# Side-chain choices in a minibinder against a YcgL domain protein

The starting design is an 87-residue, three-helix minibinder that lays its second helix across the YcgL domain-containing protein GP5015_1015, from unclassified Gammaproteobacteria.

Target sequence (possibly one domain of the protein): MQCFVYKSSKKQDMYIYLVEKDQFDCIPEVLREKFGTPIFALEFEFTEGRTLAKEDPATVRQNLETQGFHLQMPDDLDVAGPIDSKYH

Starting binder: MVMKMMRFFRMLMRPVQRTLKSLKRRGLGKGNPGLRKVVYYFKVMQFLYSEIKEDLKGMGDKKKERELREMKKQLKEAKKKIDILEQ

Here is the predicted structure of the unmutated complex.
């Protein structure tokens, strides 16, 4: 599937992945407001074997298929520590 | 904006808790699409918690600070359940 990636103008290390270019309406308003103006970063083909630098490809693919977007959050979480259970 | 984020947090927590109970009962864990969705919702809830905490900083709103502490507690409990299921 084709994937379009946008960088947040407000939050460092925060990205949106879309299946349709510039179609942000599928994203909840509260998340869009915190994300700010999207800055288009890149387009790529999300094939079955594709890896991602910081995200689980299965999670991203599932979100794109079921809701039309995937929101990549920064790793900096202070409640229970980072979720570092990619393989735990 | 804080209230909108708190409502969204609560809206996500219900299905998270429901799905965690179902997965445990069914003996399902790592690789399951339901657990994958729970982990994702958990990350969104952690983000909301962090944003609410920042927005409340210095405001002196004791009621919302108490609600934030309850949200932190809920996140910690959910994290433990997630960690068990991913083993």
């Amino acid at each position: 599937m084709q994937c379009f990636v946008y960088k947040s103008s407000k939050k460092q290390d925060m990205y949106i992945y879309l299946v349709e270019k510039d179609q942000f309406d599928c994203i909840p308003e509260v998340l869009r407001e915190k994300f700010g103006t999207p800055i288009f970063a890149l387009e790529f083909e999300f094939t079955e074997g594709r890896t991602l630098a910081k995200e689980d490809p299965a999670t991203v693919r599932q979100n794109l298929e079921t809701q039309g977007f995937h929101l990549q959050m920064p790793d900096d979480l202070d409640v229970a520590g980072p979720i570092d259970s990619k393989y735990h | 904006m804080v209230m909108k984020m708190m409502r969204f947090f609560r809206m996500l927590m219900r299905p998270v808790q429901r799905t965690l109970k179902s997965l445990k009962r069914r003996g399902l864990g790592k690789g399951n699409p339901g657990l994958r969705k729970v982990v994702y919702y958990f990350k969104v809830m952690q983000f909301l918690y962090s944003e609410i905490k920042e927005d409340l900083k210095g405001m002196g709103d004791k009621k919302k600070e108490r609600e934030l502490r309850e949200m932190k507690k809920q996140l910690k409990e959910a994290k433990k359940k997630i960690d068990i299921l991913e083993q």

On binder helix 2, Phe47 sits among target Met14, Leu31, Lys34 and Met73, Glu51 pairs with target Lys11 and Lys34, and Tyr40 lies against target His70 and Leu71. Helix 1 covers the area around target Val30, while helix 3 meets target Val79, Ala80 and Ile83.

All structures and binding changes here come from a model's assessment of each predicted interface, not from measurement. Each candidate is built on the baseline, the best design so far.

## 1. F8L and A78V

Computed binding goes up. In binder helix 1, Leu8 covers target Pro28, Val30 and Leu31 just as phenylalanine does, so this hydrophobic patch apparently needs no aromatic ring. Binder position 78, in helix 3, has no lasting target contact before or after. Either replacement could be responsible, and both enter the baseline.

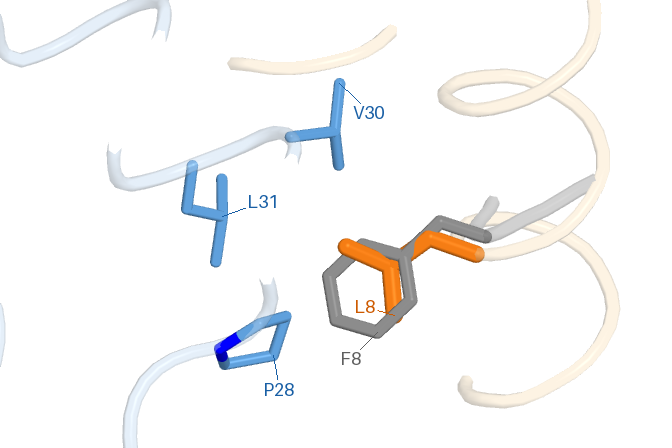
F8L beside target Pro28, Val30 and Leu31, with the old side chain gray, the new one orange and target residues blue. Dashes in these pictures mark polar contacts in a single prediction; the description keeps to bonds found in a majority of the models.

## 2. D55E

Predicted binding is essentially unchanged. Either acid at this helix 2 position forms a salt bridge with target Lys34, so the extra methylene seems to add little. The baseline keeps Asp55.

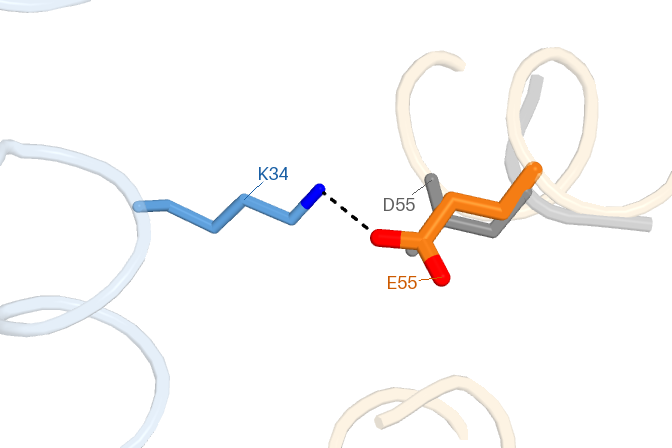
D55E beside target Lys34.

## 3. P33I, K37F and Y40W

This candidate underperforms badly in silico. Binder Ile33 keeps the backbone hydrogen bond to target Gln62, but Phe37 cannot make lysine's hydrogen bonds to target Asn63 and Thr66. Binder Trp40 still bonds to the target Leu71 backbone, while its packing shifts from target Thr59 and Leu71 toward Gln67 and Phe69. Lost polar contacts or added bulk on helix 2 could explain the drop.

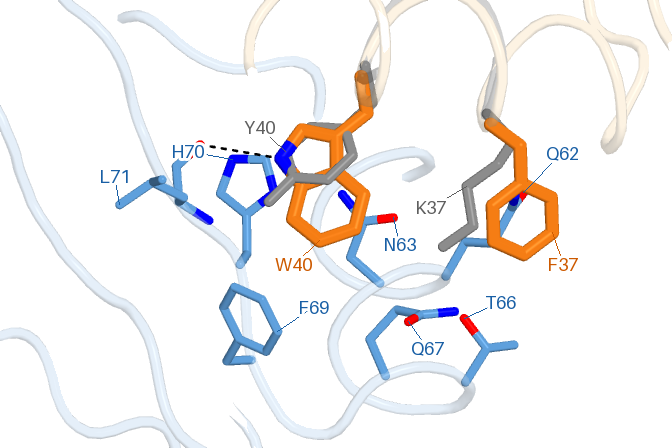
Y40W and K37F near target Gln62, Asn63, Thr66, His70 and Leu71.

## 4. E51Y

The design becomes far less likely to bind, by the model. Binder Glu51 bridges target Lys11 and Lys34, whereas the tyrosine version cannot be placed reliably. A bulky, neutral ring is probably a poor substitute for a carboxylate between two positive charges.

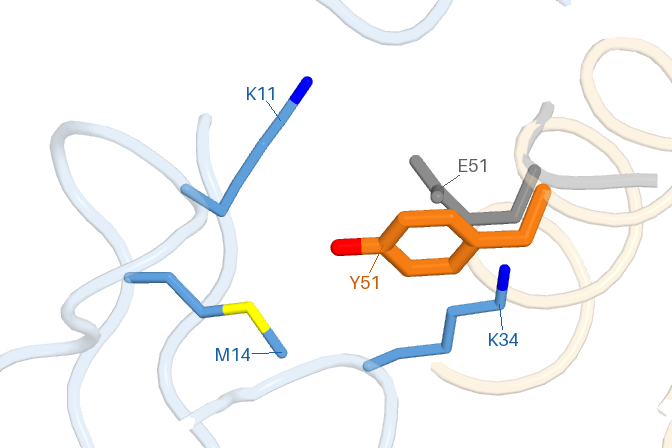
E51Y with target Lys11, Met14 and Lys34.

## 5. F47I, K72A and I82P

Computed binding falls steeply, and no dependable bound arrangement emerges. Isoleucine may underfill the largely hydrophobic pocket that binder Phe47 occupies. In helix 3, the replacements remove side chains touching target Val79 and Ile83, and proline could distort the helix. These effects cannot be separated.

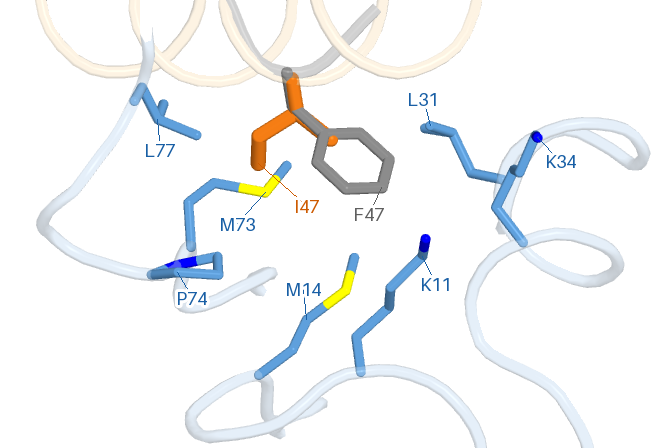
F47I, laid onto the earlier design's pose, among target Met14, Leu31, Lys34 and Met73.

## 6. M1H, F47I and K79L

These replacements are predicted to diminish binding greatly, leaving the binder's placement uncertain. In the baseline, Met1 touches target Val30, Glu33 and Lys34, and Lys79 touches target Ala80 and Ile83. Its second appearance in a large loss makes F47I a suspect, though neither candidate isolates it.

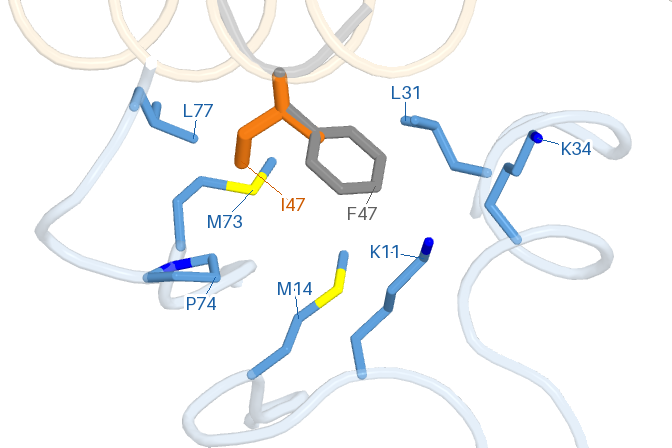
F47I, overlaid on the earlier design's pose, near target Met14, Leu31, Met73 and Leu77.

## 7. Y40E, E51A and K79L

By the model, this candidate is much less likely to bind, and it has no trustworthy docked position. Binder position 40 swaps a ring packed against target His70 and Leu71 for a charge, and Ala51 cannot pair with the target lysines. Either could be costly, as could K79L.

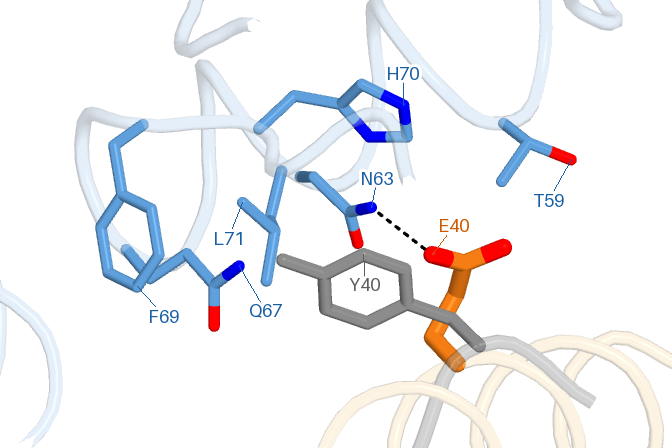
Y40E near target Thr59, Asn63, His70 and Leu71.

## 8. I82Y

This replacement is predicted to boost binding and joins the baseline. Both side chains rest on target Ile83 from helix 3, but the ring may offer a broader surface. Binder Lys43 now also reaches that residue, Phe47 reaches target Lys11, and Lys76 reaches target Ala80. The added packing plausibly outweighs the hydrogen bonds that binder Pro33 and Arg36 lose with target Gln62.

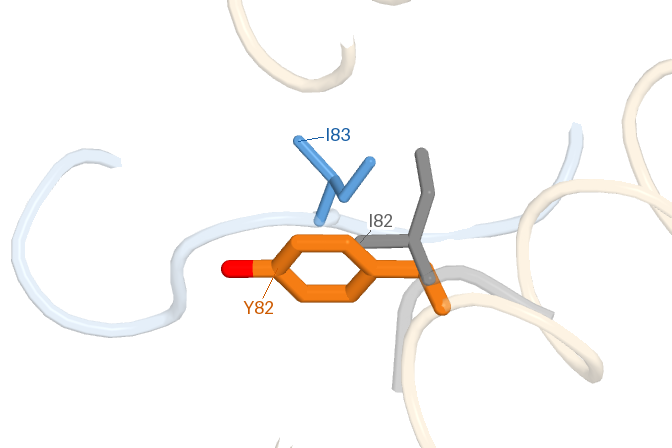
I82Y beside target Ile83.

## 9. F47Y

Computed binding drops sharply. Binder Tyr47 retains phenylalanine's contacts with target Met14, Leu31, Lys34, Met73 and Leu77, losing only Lys11, so contacts hardly explain the size of the loss. One possibility is the cost of burying a hydroxyl in mostly nonpolar surroundings.

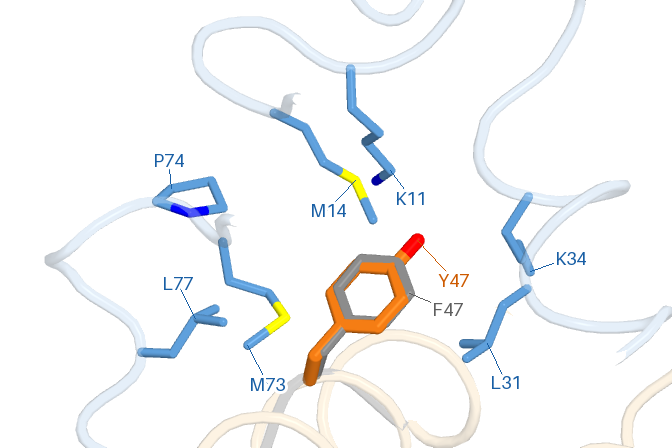
F47Y among target Lys11, Met14, Leu31, Lys34 and Met73.

## 10. Q46R

The candidate performs about as well as the baseline in silico and is not kept. Binder Gln46, in helix 2, lies against target Leu77 and Val79 and hydrogen-bonds to the backbone of target Val79 and Gly81. Arginine only grazes target Leu77 and Pro82, which suggests those bonds are dispensable.

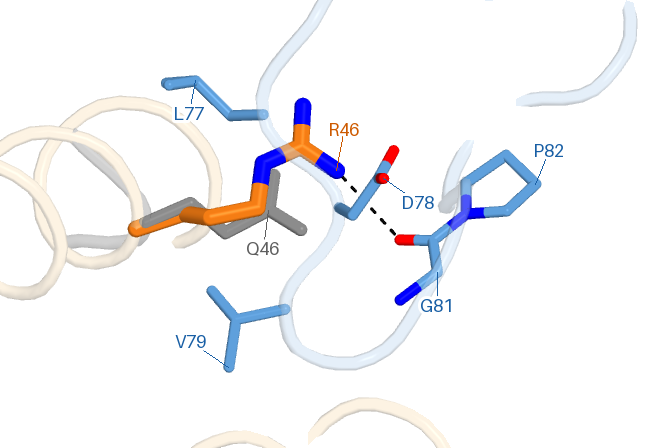
Q46R along target Leu77, Val79, Gly81 and Pro82.

## 11. Y41T, V44Q and E51Q

Computed binding goes down. Binder Gln51 still reaches target Lys11 and Lys34, but through hydrogen bonds instead of salt bridges. Binder Gln44 puts a polar side chain against target Met73, where valine offers a nonpolar one, and binder position 41 has no persistent contact either way. The missing charge is a plausible but unisolated cause.

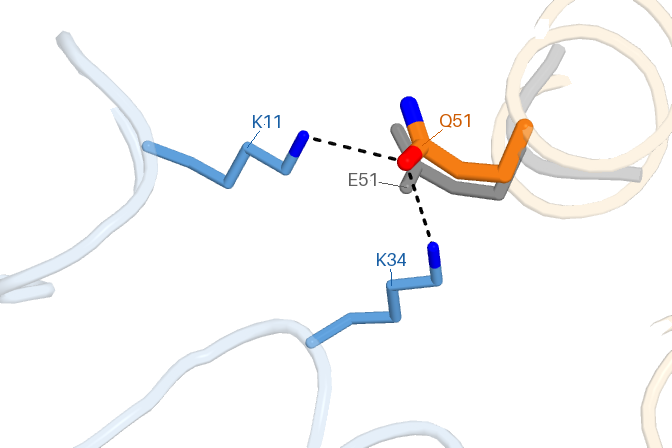
E51Q with target Lys11 and Lys34.

## 12. F47W and S50M

This pair heavily underperforms the baseline in silico. Binder Trp47 stays in the pocket but loses target Lys11 and Leu77. Further along helix 2, Met50 reaches target Val79, whereas serine only skims target Leu77. The indole may be too large, although methionine could share the blame.

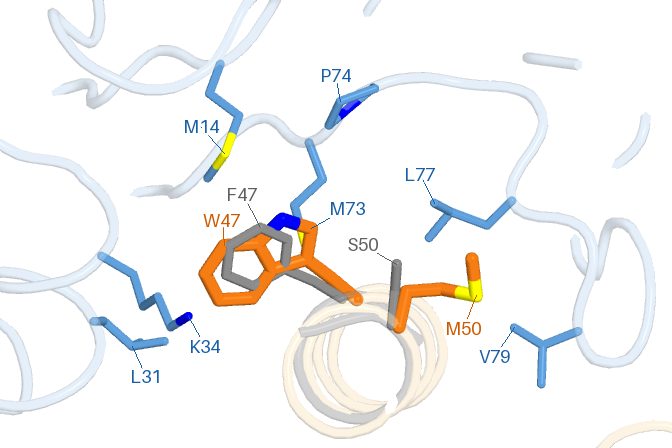
F47W and S50M near target Met14, Leu31, Met73, Leu77 and Val79.

## 13. E51D and L75W

Binding is far less likely, by the model, which finds no convincing complex. Binder Asp51 keeps the charge but may be too short to span target Lys11 and Lys34. Alternatively, tryptophan may crowd the spot where Leu75 of binder helix 3 meets target Val79.

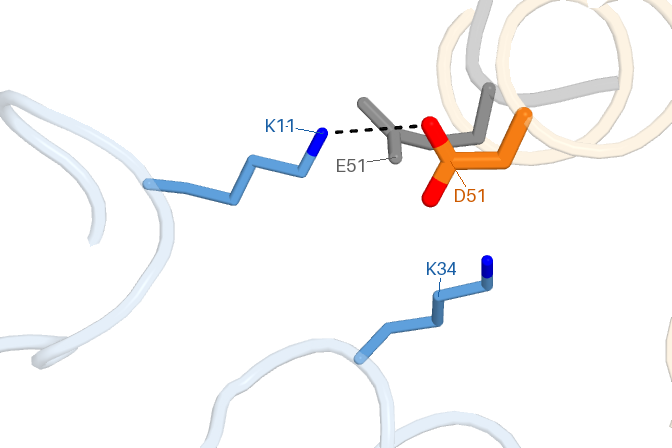
E51D with target Lys11 and Lys34.

## 14. Y40N, K72L and K79V

Together these are predicted to diminish binding severely. Of tyrosine's target partners, binder Asn40 keeps only Thr59. Binder position 72 moves from target Val79 to Ala80, and binder position 79 gives up packing against target Ile83 and a hydrogen bond to the target Pro82 backbone. Thinner contact in both regions probably contributes.

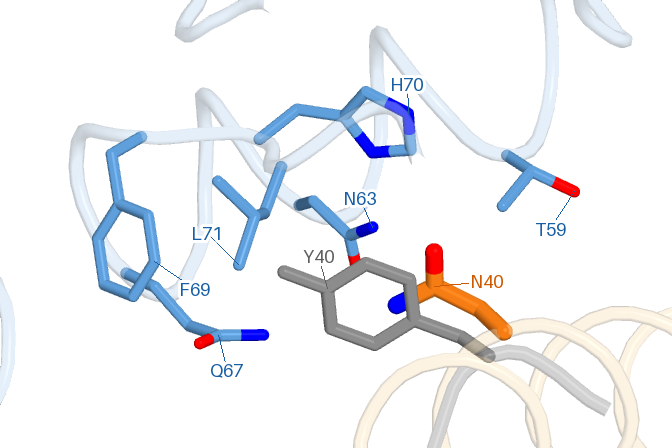
Y40N near target Thr59, Asn63, His70 and Leu71.

## 15. Q46L

Computed binding goes down a long way. Binder Leu46 merely brushes target Leu77 and lacks glutamine's hydrogen bonds. Arginine loses those bonds without penalty, so they cannot be the whole explanation. The site may prefer a polar residue, or the cost may lie nearby: binder Val39 and Lys43 let go of target Ile83, and binder Tyr49 of target Val79.

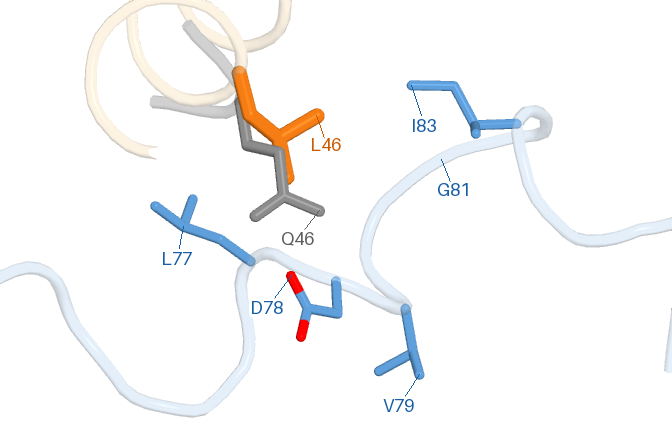
Q46L along target Leu77, Val79, Gly81 and Ile83.

## 16. V39K, Y40F and S50R

This candidate outperforms the baseline in silico, and all three helix 2 replacements are kept. Binder Lys39 preserves valine's contact with target Ile83 and adds a salt bridge to target Asp84. Binder Arg50 pairs with target Asp76 and lies against target Leu77. Binder Phe40 sheds tyrosine's hydrogen bonds but still covers target Asn63, His70 and Leu71. Better charge matching with the acidic loop is a reasonable explanation, though no replacement is tested alone.

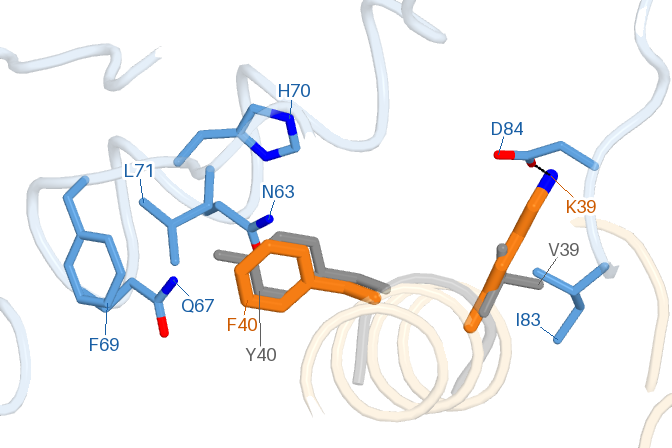
Y40F and V39K with target Asn63, His70, Leu71, Ile83 and Asp84.

## The resulting design

The best design is candidate 16, which carries F8L, V39K, Y40F, S50R, A78V and I82Y. By the model, it is far more likely to bind than the starting design, and its interface is predicted with confidence.

Final binder: MVMKMMRLFRMLMRPVQRTLKSLKRRGLGKGNPGLRKVKFYFKVMQFLYREIKEDLKGMGDKKKERELREMKKQLKEVKKKYDILEQ

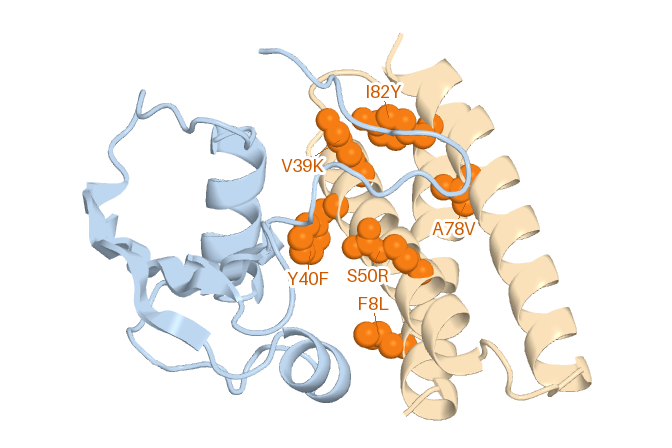
The final complex, with the target pale blue, the binder pale orange and side chains that differ from the start as orange spheres.

## What this target wants

The predictions most clearly favor binder Phe47 in the pocket around target Met14, Leu31 and Met73, and binder Glu51 between target Lys11 and Lys34. Every candidate altering either loses ground, although only the tyrosine replacements are tested alone.

With less certainty, they favor phenylalanine or tyrosine at binder position 40, and long, positive side chains at 39 and 50 facing target Asp84 and Asp76. Tyrosine is preferred to isoleucine at binder position 82, leucine suffices at 8, and either acid serves at 55.

The predictions argue against adding a hydroxyl at binder position 47 or putting leucine at 46, where glutamine or arginine works. The combined replacements also suggest avoiding a resized side chain at 47, a neutral or shorter one at 51, and tryptophan or a smaller polar residue at 40.